The target is an SCP domain-containing protein from Lophotrochozoa, and the sequence shown may be just one domain of it.

Target sequence: MGCCYSQIFKSKDLSAFAQKWAEHLAASNSFQHSDCMHKGDRLGENIACKWSSSGGDYSGKEACDQWYSEISKHDFKNEPRATGTGHFTQMVWKGSKEIGVGKAKTSGGKVIVVASYRPAGNLVGSYKENVNPPK

Its site centres on the strand from Glu45 to Ser52, bordered by loops and short stretches of helix. The design set against it is a 93-residue minibinder.

Starting binder: QKSILEQYKEVFNHEKYILLKKIKEKLKRKEEPAPGILKKIKGGGLQLSLGKLRINPDDEDEYIYESSDVFFKNYDDAIEEIDIVLEELEEEQ

Backbone model:
Amino acid sequence: MGCCYSQIFKSKDLSAFAQKWAEHLAASNSFQHSDCMHKGDRLGENIACKWSSSGGDYSGKEACDQWYSEISKHDFKNEPRATGTGHFTQMVWKGSKEIGVGKAKTSGGKVIVVASYRPAGNLVGSYKENVNPPK
Amino acid sequence: QKSILEQYKEVFNHEKYILLKKIKEKLKRKEEPAPGILKKIKGGGLQLSLGKLRINPDDEDEYIYESSDVFFKNYDDAIEEIDIVLEELEEEQ
């Protein structure tokens, strides 16, 4: 699934975690973050759920492109906090080394994508050192 | 005339605003938040889950809910972040 931007590594362990969570959300028809704890590590987590009347798919690449598009609203200079751009900042977080992605569909046709990151990003106070402007 | 999805987005943002104001007041009183979009994590920090409804104004047959997490070391940092979100929501209204 096309959610990697630069040096982050895909992890089978995190993908299994993300897939299990996506399947849980689909089976319960719910939308919420996991407890974001895995093997003693706190994970970063981006989740998305798409519904369309056409019943079309929602790929990990589409979700990641949507999350990345928040870059246009991110203030790299004056406001290093990312409350409206938290999907983007987690994706590019320098301190995050691994990503895992999972996807599941509800019986009602919604497609859920979960991306898990280790170590977790989006720590207030650390944005400037972890989120660089594009060149 | 606003579309049905645009109306849902306005309701979603209004409810988010009300909820964040309530959470802020609890944090100012040093009360632990009830389980929800803000929760206490092990080690004394806080986790805020910020949801967003995306719509395509040209396509009323599709919507996307998405959410990400933000982490704070203490209540004061969380209050500051919540104030930023509240200001953004006020500017959108």
């Amino acid at each position: 699934m096309g959610c990697c931007y630069s040096q982050i590594f895909k992890s089978k362990d995190l993908s299994a975690f993300a897939q299990k969570w996506a399947e849980h959300l689909a089976a319960s028809n719910s939308f919420q973050h996991s407890d974001c704890m895995h093997k003693g590590d706190r994970l970063g987590e981006n989740i998305a759920c798409k519904w369309s009347s056409s019943g079309g798919d929602y790929s990990g690449k589409e979700a990641c492109d949507q999350w990345y598009s928040e870059i246009s609203k991110h203030d790299f200079k004056n406001e290093p906090r990312a409350t409206g751009t938290g999907h983007f900042t987690q994706m590019v977080w320098k301190g995050s080394k691994e990503i895992g992605v999972g996807k599941a569909k509800t019986s009602g046709g919604k497609v859920i994508v979960v991306a898990s990151y280790r170590p977790a990003g989006n720590l207030v106070g650390s944005y400037k050192e972890n989120v660089n402007p594009p060149k | 005339q606003k579309s049905i999805l645009e109306q849902y987005k306005e309701v979603f943002n209004h409810e988010k605003y009300i909820l964040l104001k309530k959470i802020k007041e609890k944090l100012k009183r040093k009360e632990e938040p009830a389980p929800g979009i803000l929760k206490k994590i092990k080690g004394g920090g806080l986790q805020l889950s910020l949801g967003k409804l995306r719509i395509n104004p040209d396509d009323e047959d599709e919507y996307i809910y998405e959410s990400s997490d933000v982490f704070f070391k203490n209540y004061d940092d969380a209050i500051e972040e919540i104030d930023i979100v509240l200001e953004e929501l006020e500017e959108e209204q």

Every structure and binding effect described here is computed, and none is measured. Each round makes one or two substitutions in the parent, the best binder so far, and compares the result with that parent.

Round 1. What is your verdict on E62Y: a help, a hindrance, or neither for binding the target?

Prediction: A hindrance. Glu62, in the binder's third strand, forms a salt bridge with target Lys50. Tyrosine still lies against target Lys50 and Ser52 but has no charge to pair with the lysine, which probably accounts for the decline. The parent stays.

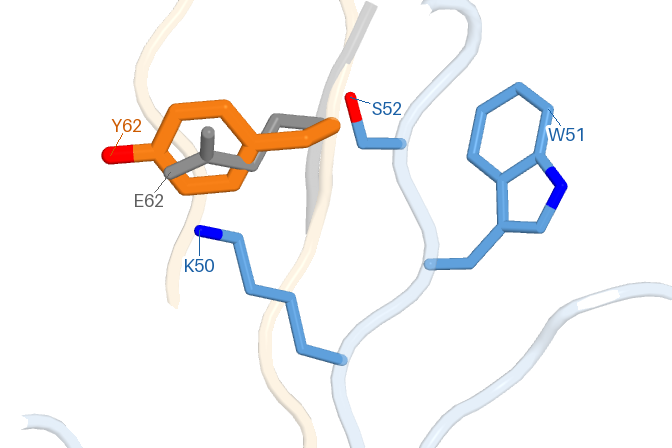
E62Y beside target Lys50, Trp51 and Ser52, with the old side chain gray, the new one orange and target residues blue. The close-ups each come from a single predicted structure, whose polar contacts are dashed; the discussion ignores those that don't recur across predictions.

Round 2. What does E80I do to affinity for the target?

Prediction: Leaves it about the same. Glu80, in the binder's second helix, pairs with target Arg81, whereas isoleucine makes no lasting contact. This salt bridge seems dispensable, perhaps because binder Glu81 also pairs with that arginine. The substitution is not kept.

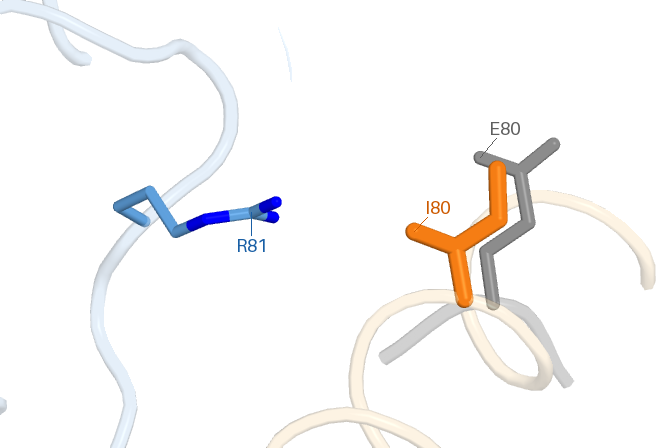
E80I with target Arg81.

Round 3. Do E62A and E81N together help or hurt?

Prediction: They hurt a great deal. Binder Ala62 touches target Ser52 but loses Lys50 altogether. In the second helix, Asn81 gives up the salt bridge to target Arg81 and the contact with Thr83, gaining a hydrogen bond to the Ala82 backbone. Losing both charge pairs may be costly, though the two effects cannot be separated. Neither substitution is kept.

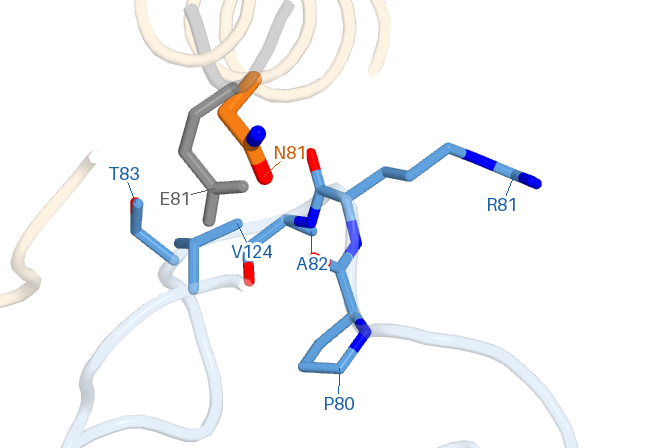
E81N near target Arg81, Ala82 and Thr83.

Round 4. How does the pair E62D and F71L change affinity?

Prediction: Probably lowers it. Binder Asp62 keeps the negative charge but is shorter, and it hydrogen-bonds to target Ser52 and the Ser53 backbone instead of forming the Lys50 salt bridge. Further along the third strand, Leu71 preserves phenylalanine's backbone bonds to target Asn122 and Val124 but no longer reaches Ala120. Either loss could matter, and the parent stays.

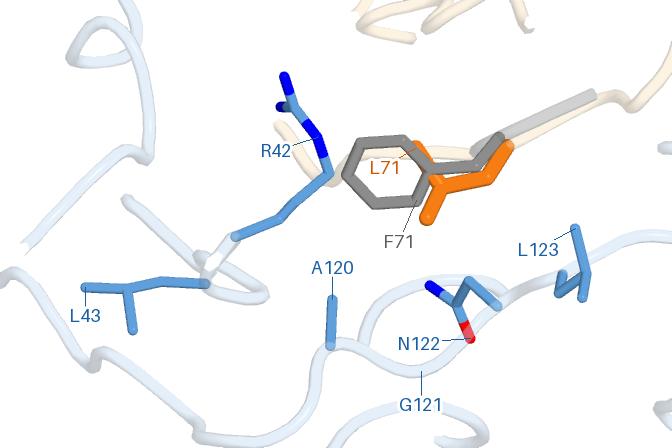
F71L among target Arg42, Ala120, Asn122 and Leu123.

Round 5. Suppose S67D and S68G were present. Would this become a poorer binder?

Prediction: Yes, a far poorer one, and the model cannot place it reliably. In the parent's third strand, Ser67 hydrogen-bonds to target His33 and pairs with the Ile47 backbone, while Ser68 rests against target Gly86 and His87. Aspartate may crowd this snug spot with a charge, and glycine may loosen the strand, but both explanations are guesses. The pair is dropped.

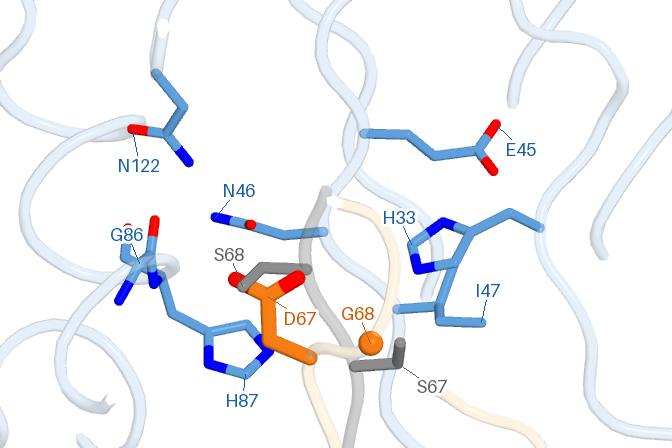
S67D and S68G, laid onto the earlier design's pose, near target His33, Ile47, Gly86 and His87.

Round 6. Is Y65E a help, a hindrance, or neither for binding the target?

Prediction: A help. Like the tyrosine it replaces in the third strand, binder Glu65 leans on target Phe31 and pairs with the Cys49 backbone. An aromatic ring is evidently not required here, but the unchanged contacts do not explain the gain. This design becomes the parent.

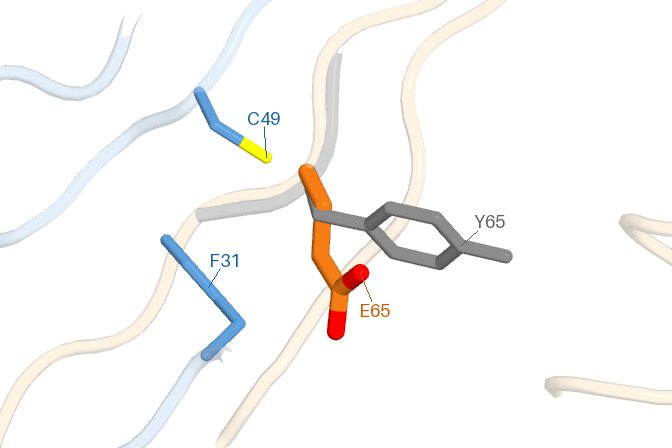
Y65E beside target Phe31 and Cys49.

Round 7. What does V85I do to affinity?

Prediction: Leaves it largely alone. Val85, in the binder's second helix, sits against target Thr83, while the longer isoleucine only grazes Ala82. The extra carbon appears to find no useful fit, and the parent keeps valine.

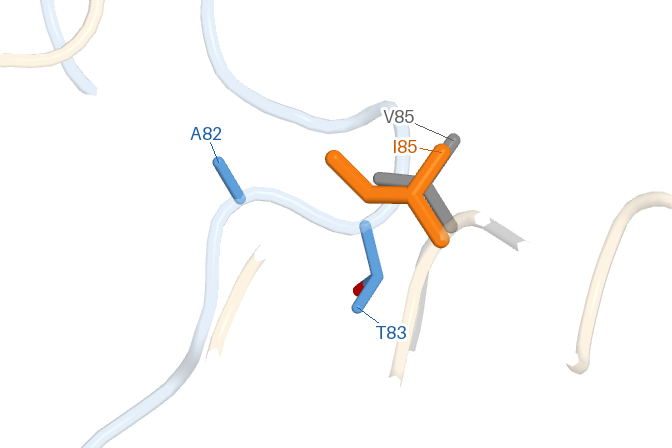
V85I near target Ala82 and Thr83.

Round 8. Do Q47L and E60P help or hurt?

Prediction: They hurt. Gln47, in the binder's second strand, brushes target Cys36 and Arg42, and leucine brushes only the arginine. Binder loop position 60 has no stable contact as either glutamate or proline. The contacts explain little, although proline might constrain the loop leading into the third strand. Both are discarded.

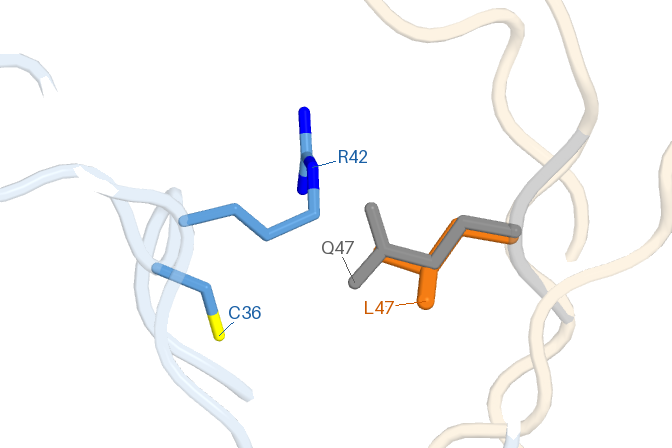
Q47L near target Cys36 and Arg42.

Round 9. How do K39R and E81F change affinity?

Prediction: They probably raise it. In the binder's first strand, Lys39 only skims target Ser34 and Asp35, whereas arginine hydrogen-bonds to the backbone of both. In the helix, Glu81 of this parent touches target Arg81 and bonds to the Thr83 backbone; phenylalanine instead lies against Ala82 and Thr83, whose methyl groups may suit its ring. Binder Glu88 also gains a hydrogen bond to target Thr83. This round cannot divide the credit, and both substitutions enter the new parent.

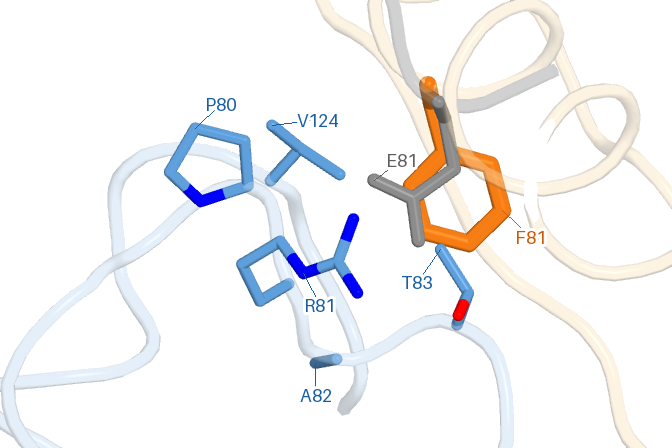
E81F beside target Arg81, Ala82 and Thr83.

Round 10. Suppose K73R were present. Would this become a poorer binder?

Prediction: No, about as good as before. Lys73, in the loop after the binder's third strand, touches target Leu123. Arginine keeps that contact and adds hydrogen bonds to target Ser126 and the Val124 backbone. Such bonds may do little more than replace bonds to water. The parent keeps lysine.

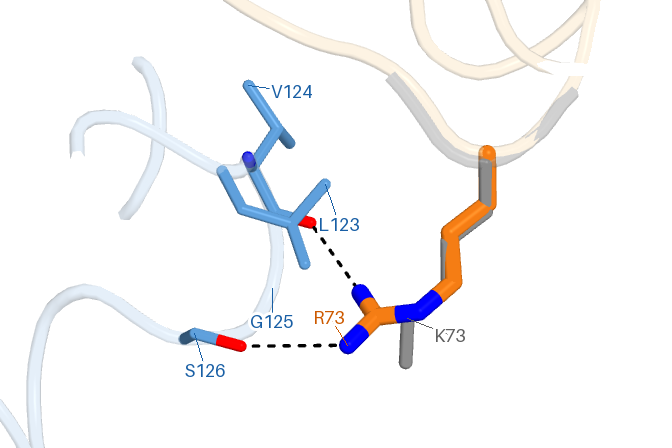
K73R alongside target Leu123, Val124 and Ser126.

Round 11. What is your verdict on I37L with D69S: a help, a hindrance, or neither?

Prediction: Neither, really. Binder loop position 37 has no persistent target contact with either side chain. In the third strand, Ser69 retains aspartate's backbone bond to target Asn122 and trades contact with His33 for a backbone bond with Glu45. The exchange may be roughly even, and the parent is unchanged.

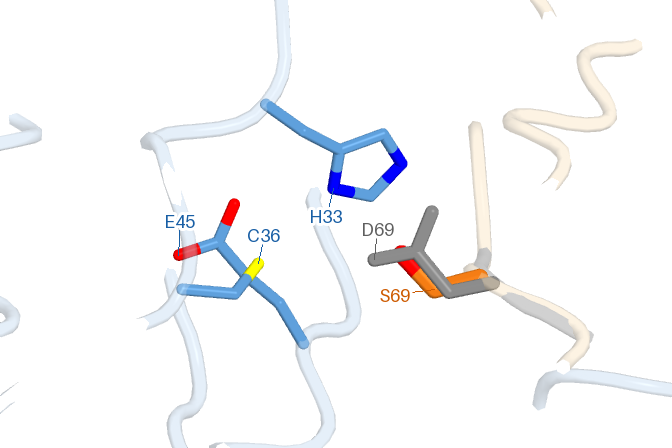
D69S near target His33, Cys36 and Glu45.

Round 12. What do Q47E and E66R do to affinity?

Prediction: They reduce it sharply, leaving no trustworthy model of the complex. In the parent, Gln47 just reaches target Cys36, and third-strand Glu66 lies against target His87, close to the like charge of Glu70. Arginine might seem a natural partner for that glutamate, but its bulk may not fit. Without a dependable structure the cause is uncertain. Neither substitution is kept.

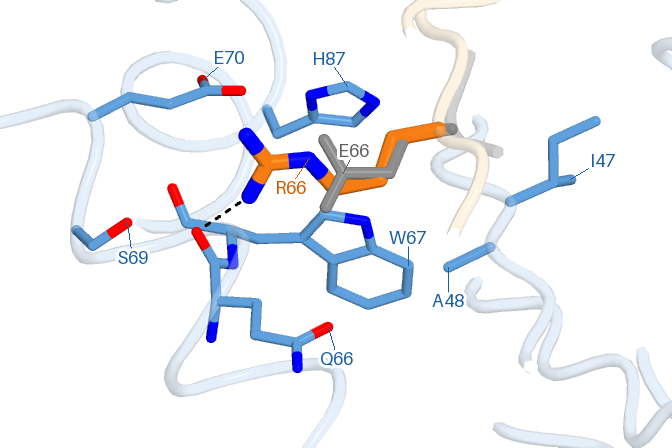
E66R among target Trp67, Glu70 and His87.

Round 13. Does G45F help or hurt?

Prediction: Neither. Gly45, in the binder's second strand, makes no regular contact, while phenylalanine reaches target Leu123. The hydrophobic pairing is chemically reasonable, but may add little because binder Phe71 and Lys73 already touch that leucine. Glycine stays.

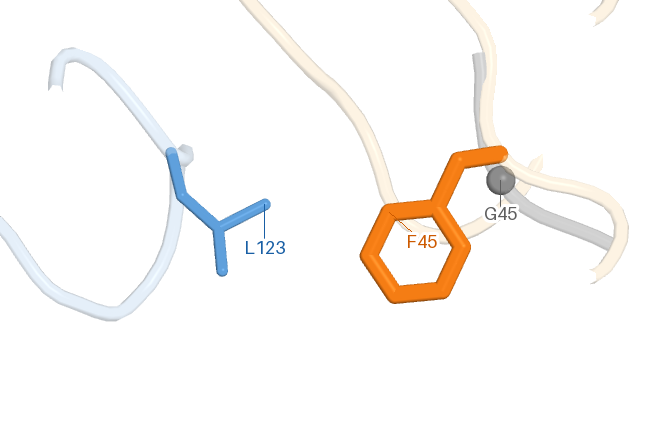
G45F with target Leu123.

Round 14. How does R39N change affinity?

Prediction: Probably leaves it unchanged. The shorter asparagine loses binder Arg39's hydrogen bonds to the backbone of target Ser34 and Asp35 and makes no replacement. That this costs so little suggests E81F supplies most of the gain in round 9. The parent retains arginine.

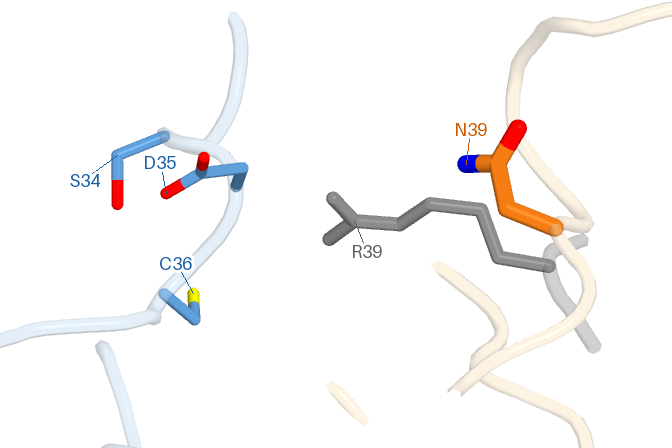
R39N near target Ser34 and Asp35.

Round 15. Suppose G43D were present. Would this become a poorer binder?

Prediction: No, much the same. Position 43 lies in a binder loop, and neither glycine nor aspartate holds a contact with the target, so the added charge presumably has nothing there to attract or repel. It is not carried forward.

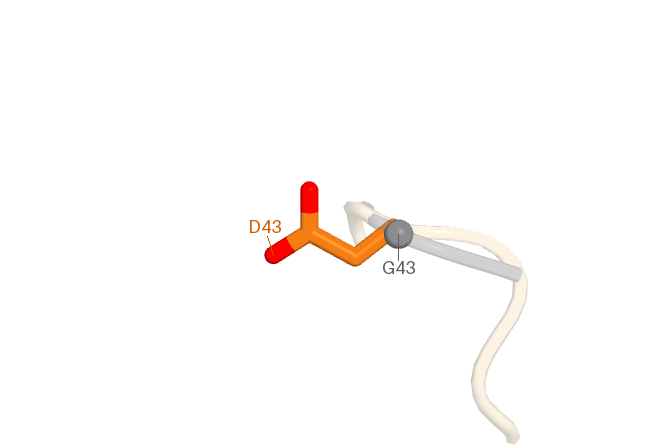
G43D, with no target residue close enough to be drawn.

Round 16. Are Q47E and I64M together a help, a hindrance, or neither?

Prediction: A hindrance. Binder Glu47 gains a salt bridge with target Arg42. In the third strand, however, Ile64 touches target Lys50 and Tyr58, and methionine keeps only Lys50. Branched isoleucine may fit better and steady the strand, though Q47E could also be at fault. Because Q47E still permits a modelled complex here, E66R looks the likelier cause of the larger decline in round 12. The parent stays.

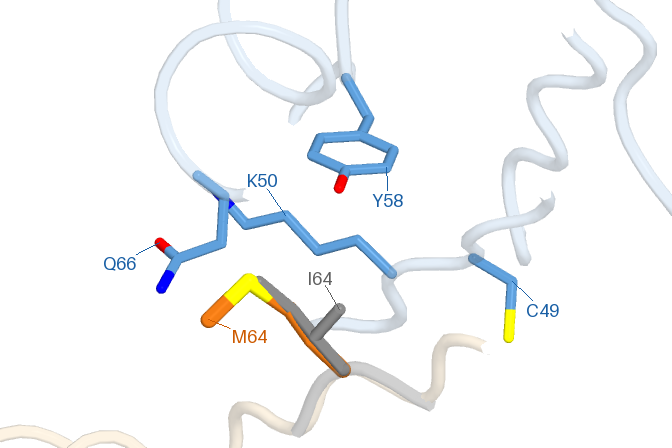
I64M beside target Lys50 and Tyr58.

Round 17. What does I41Q do to affinity?

Prediction: Leaves it essentially alone. Ile41, in the binder's first strand, rests against target Arg42, and glutamine does likewise. This contact appears to accept either a polar or a hydrophobic side chain. The substitution is not kept.

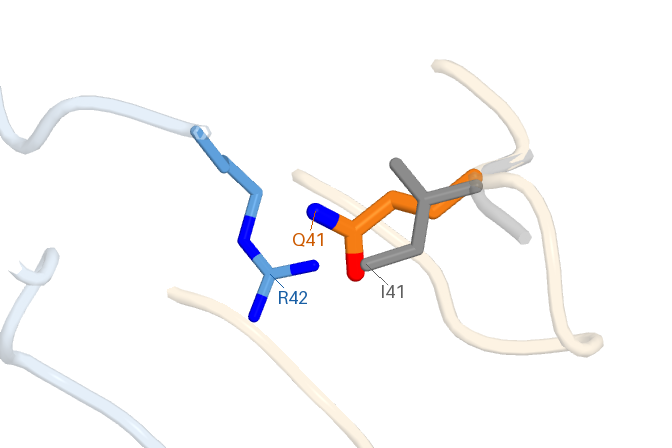
I41Q against target Arg42.

The best design overall is the parent from round 9, carrying K39R, Y65E and E81F. It is predicted to bind far better than the starting design, with a confidently modelled interface.

Final binder: QKSILEQYKEVFNHEKYILLKKIKEKLKRKEEPAPGILRKIKGGGLQLSLGKLRINPDDEDEYIEESSDVFFKNYDDAIEFIDIVLEELEEEQ

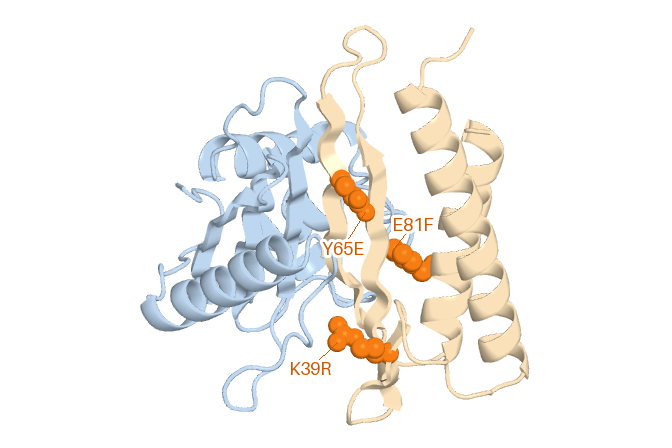
The whole final complex, with the target pale blue, the binder pale orange and the side chains that differ from the start as orange spheres.

What does this target want from a binder? The predictions favor an extended strand paired with its backbone, with binder positions 61, 63, 65 and 67 bonding to target Ser53, Trp51, Cys49 and Ile47, and position 71 to Asn122 and Val124. Along that strand they favor glutamate at 62, long enough to pair with target Lys50, and glutamate over tyrosine at 65. They also support keeping branched Ile64 against target Tyr58, the small serines at 67 and 68 by target His87, and aromatic Phe71 by target Ala120 and Leu123, although these positions are only tested in paired substitutions. On the binder's helix, phenylalanine at 81 appears to suit target Ala82 and Thr83.

The changes to avoid, on these predictions, are any that break the salt bridge to target Lys50, replace the central serines with aspartate and glycine, or put arginine at binder position 66. Replacing binder Gln47 also calls for caution, since every pair that does so fares worse. Binder positions 37, 39, 41, 43, 45, 69, 73, 80 and 85 tolerate the substitutions tried, and extra contacts there do not by themselves improve predicted binding.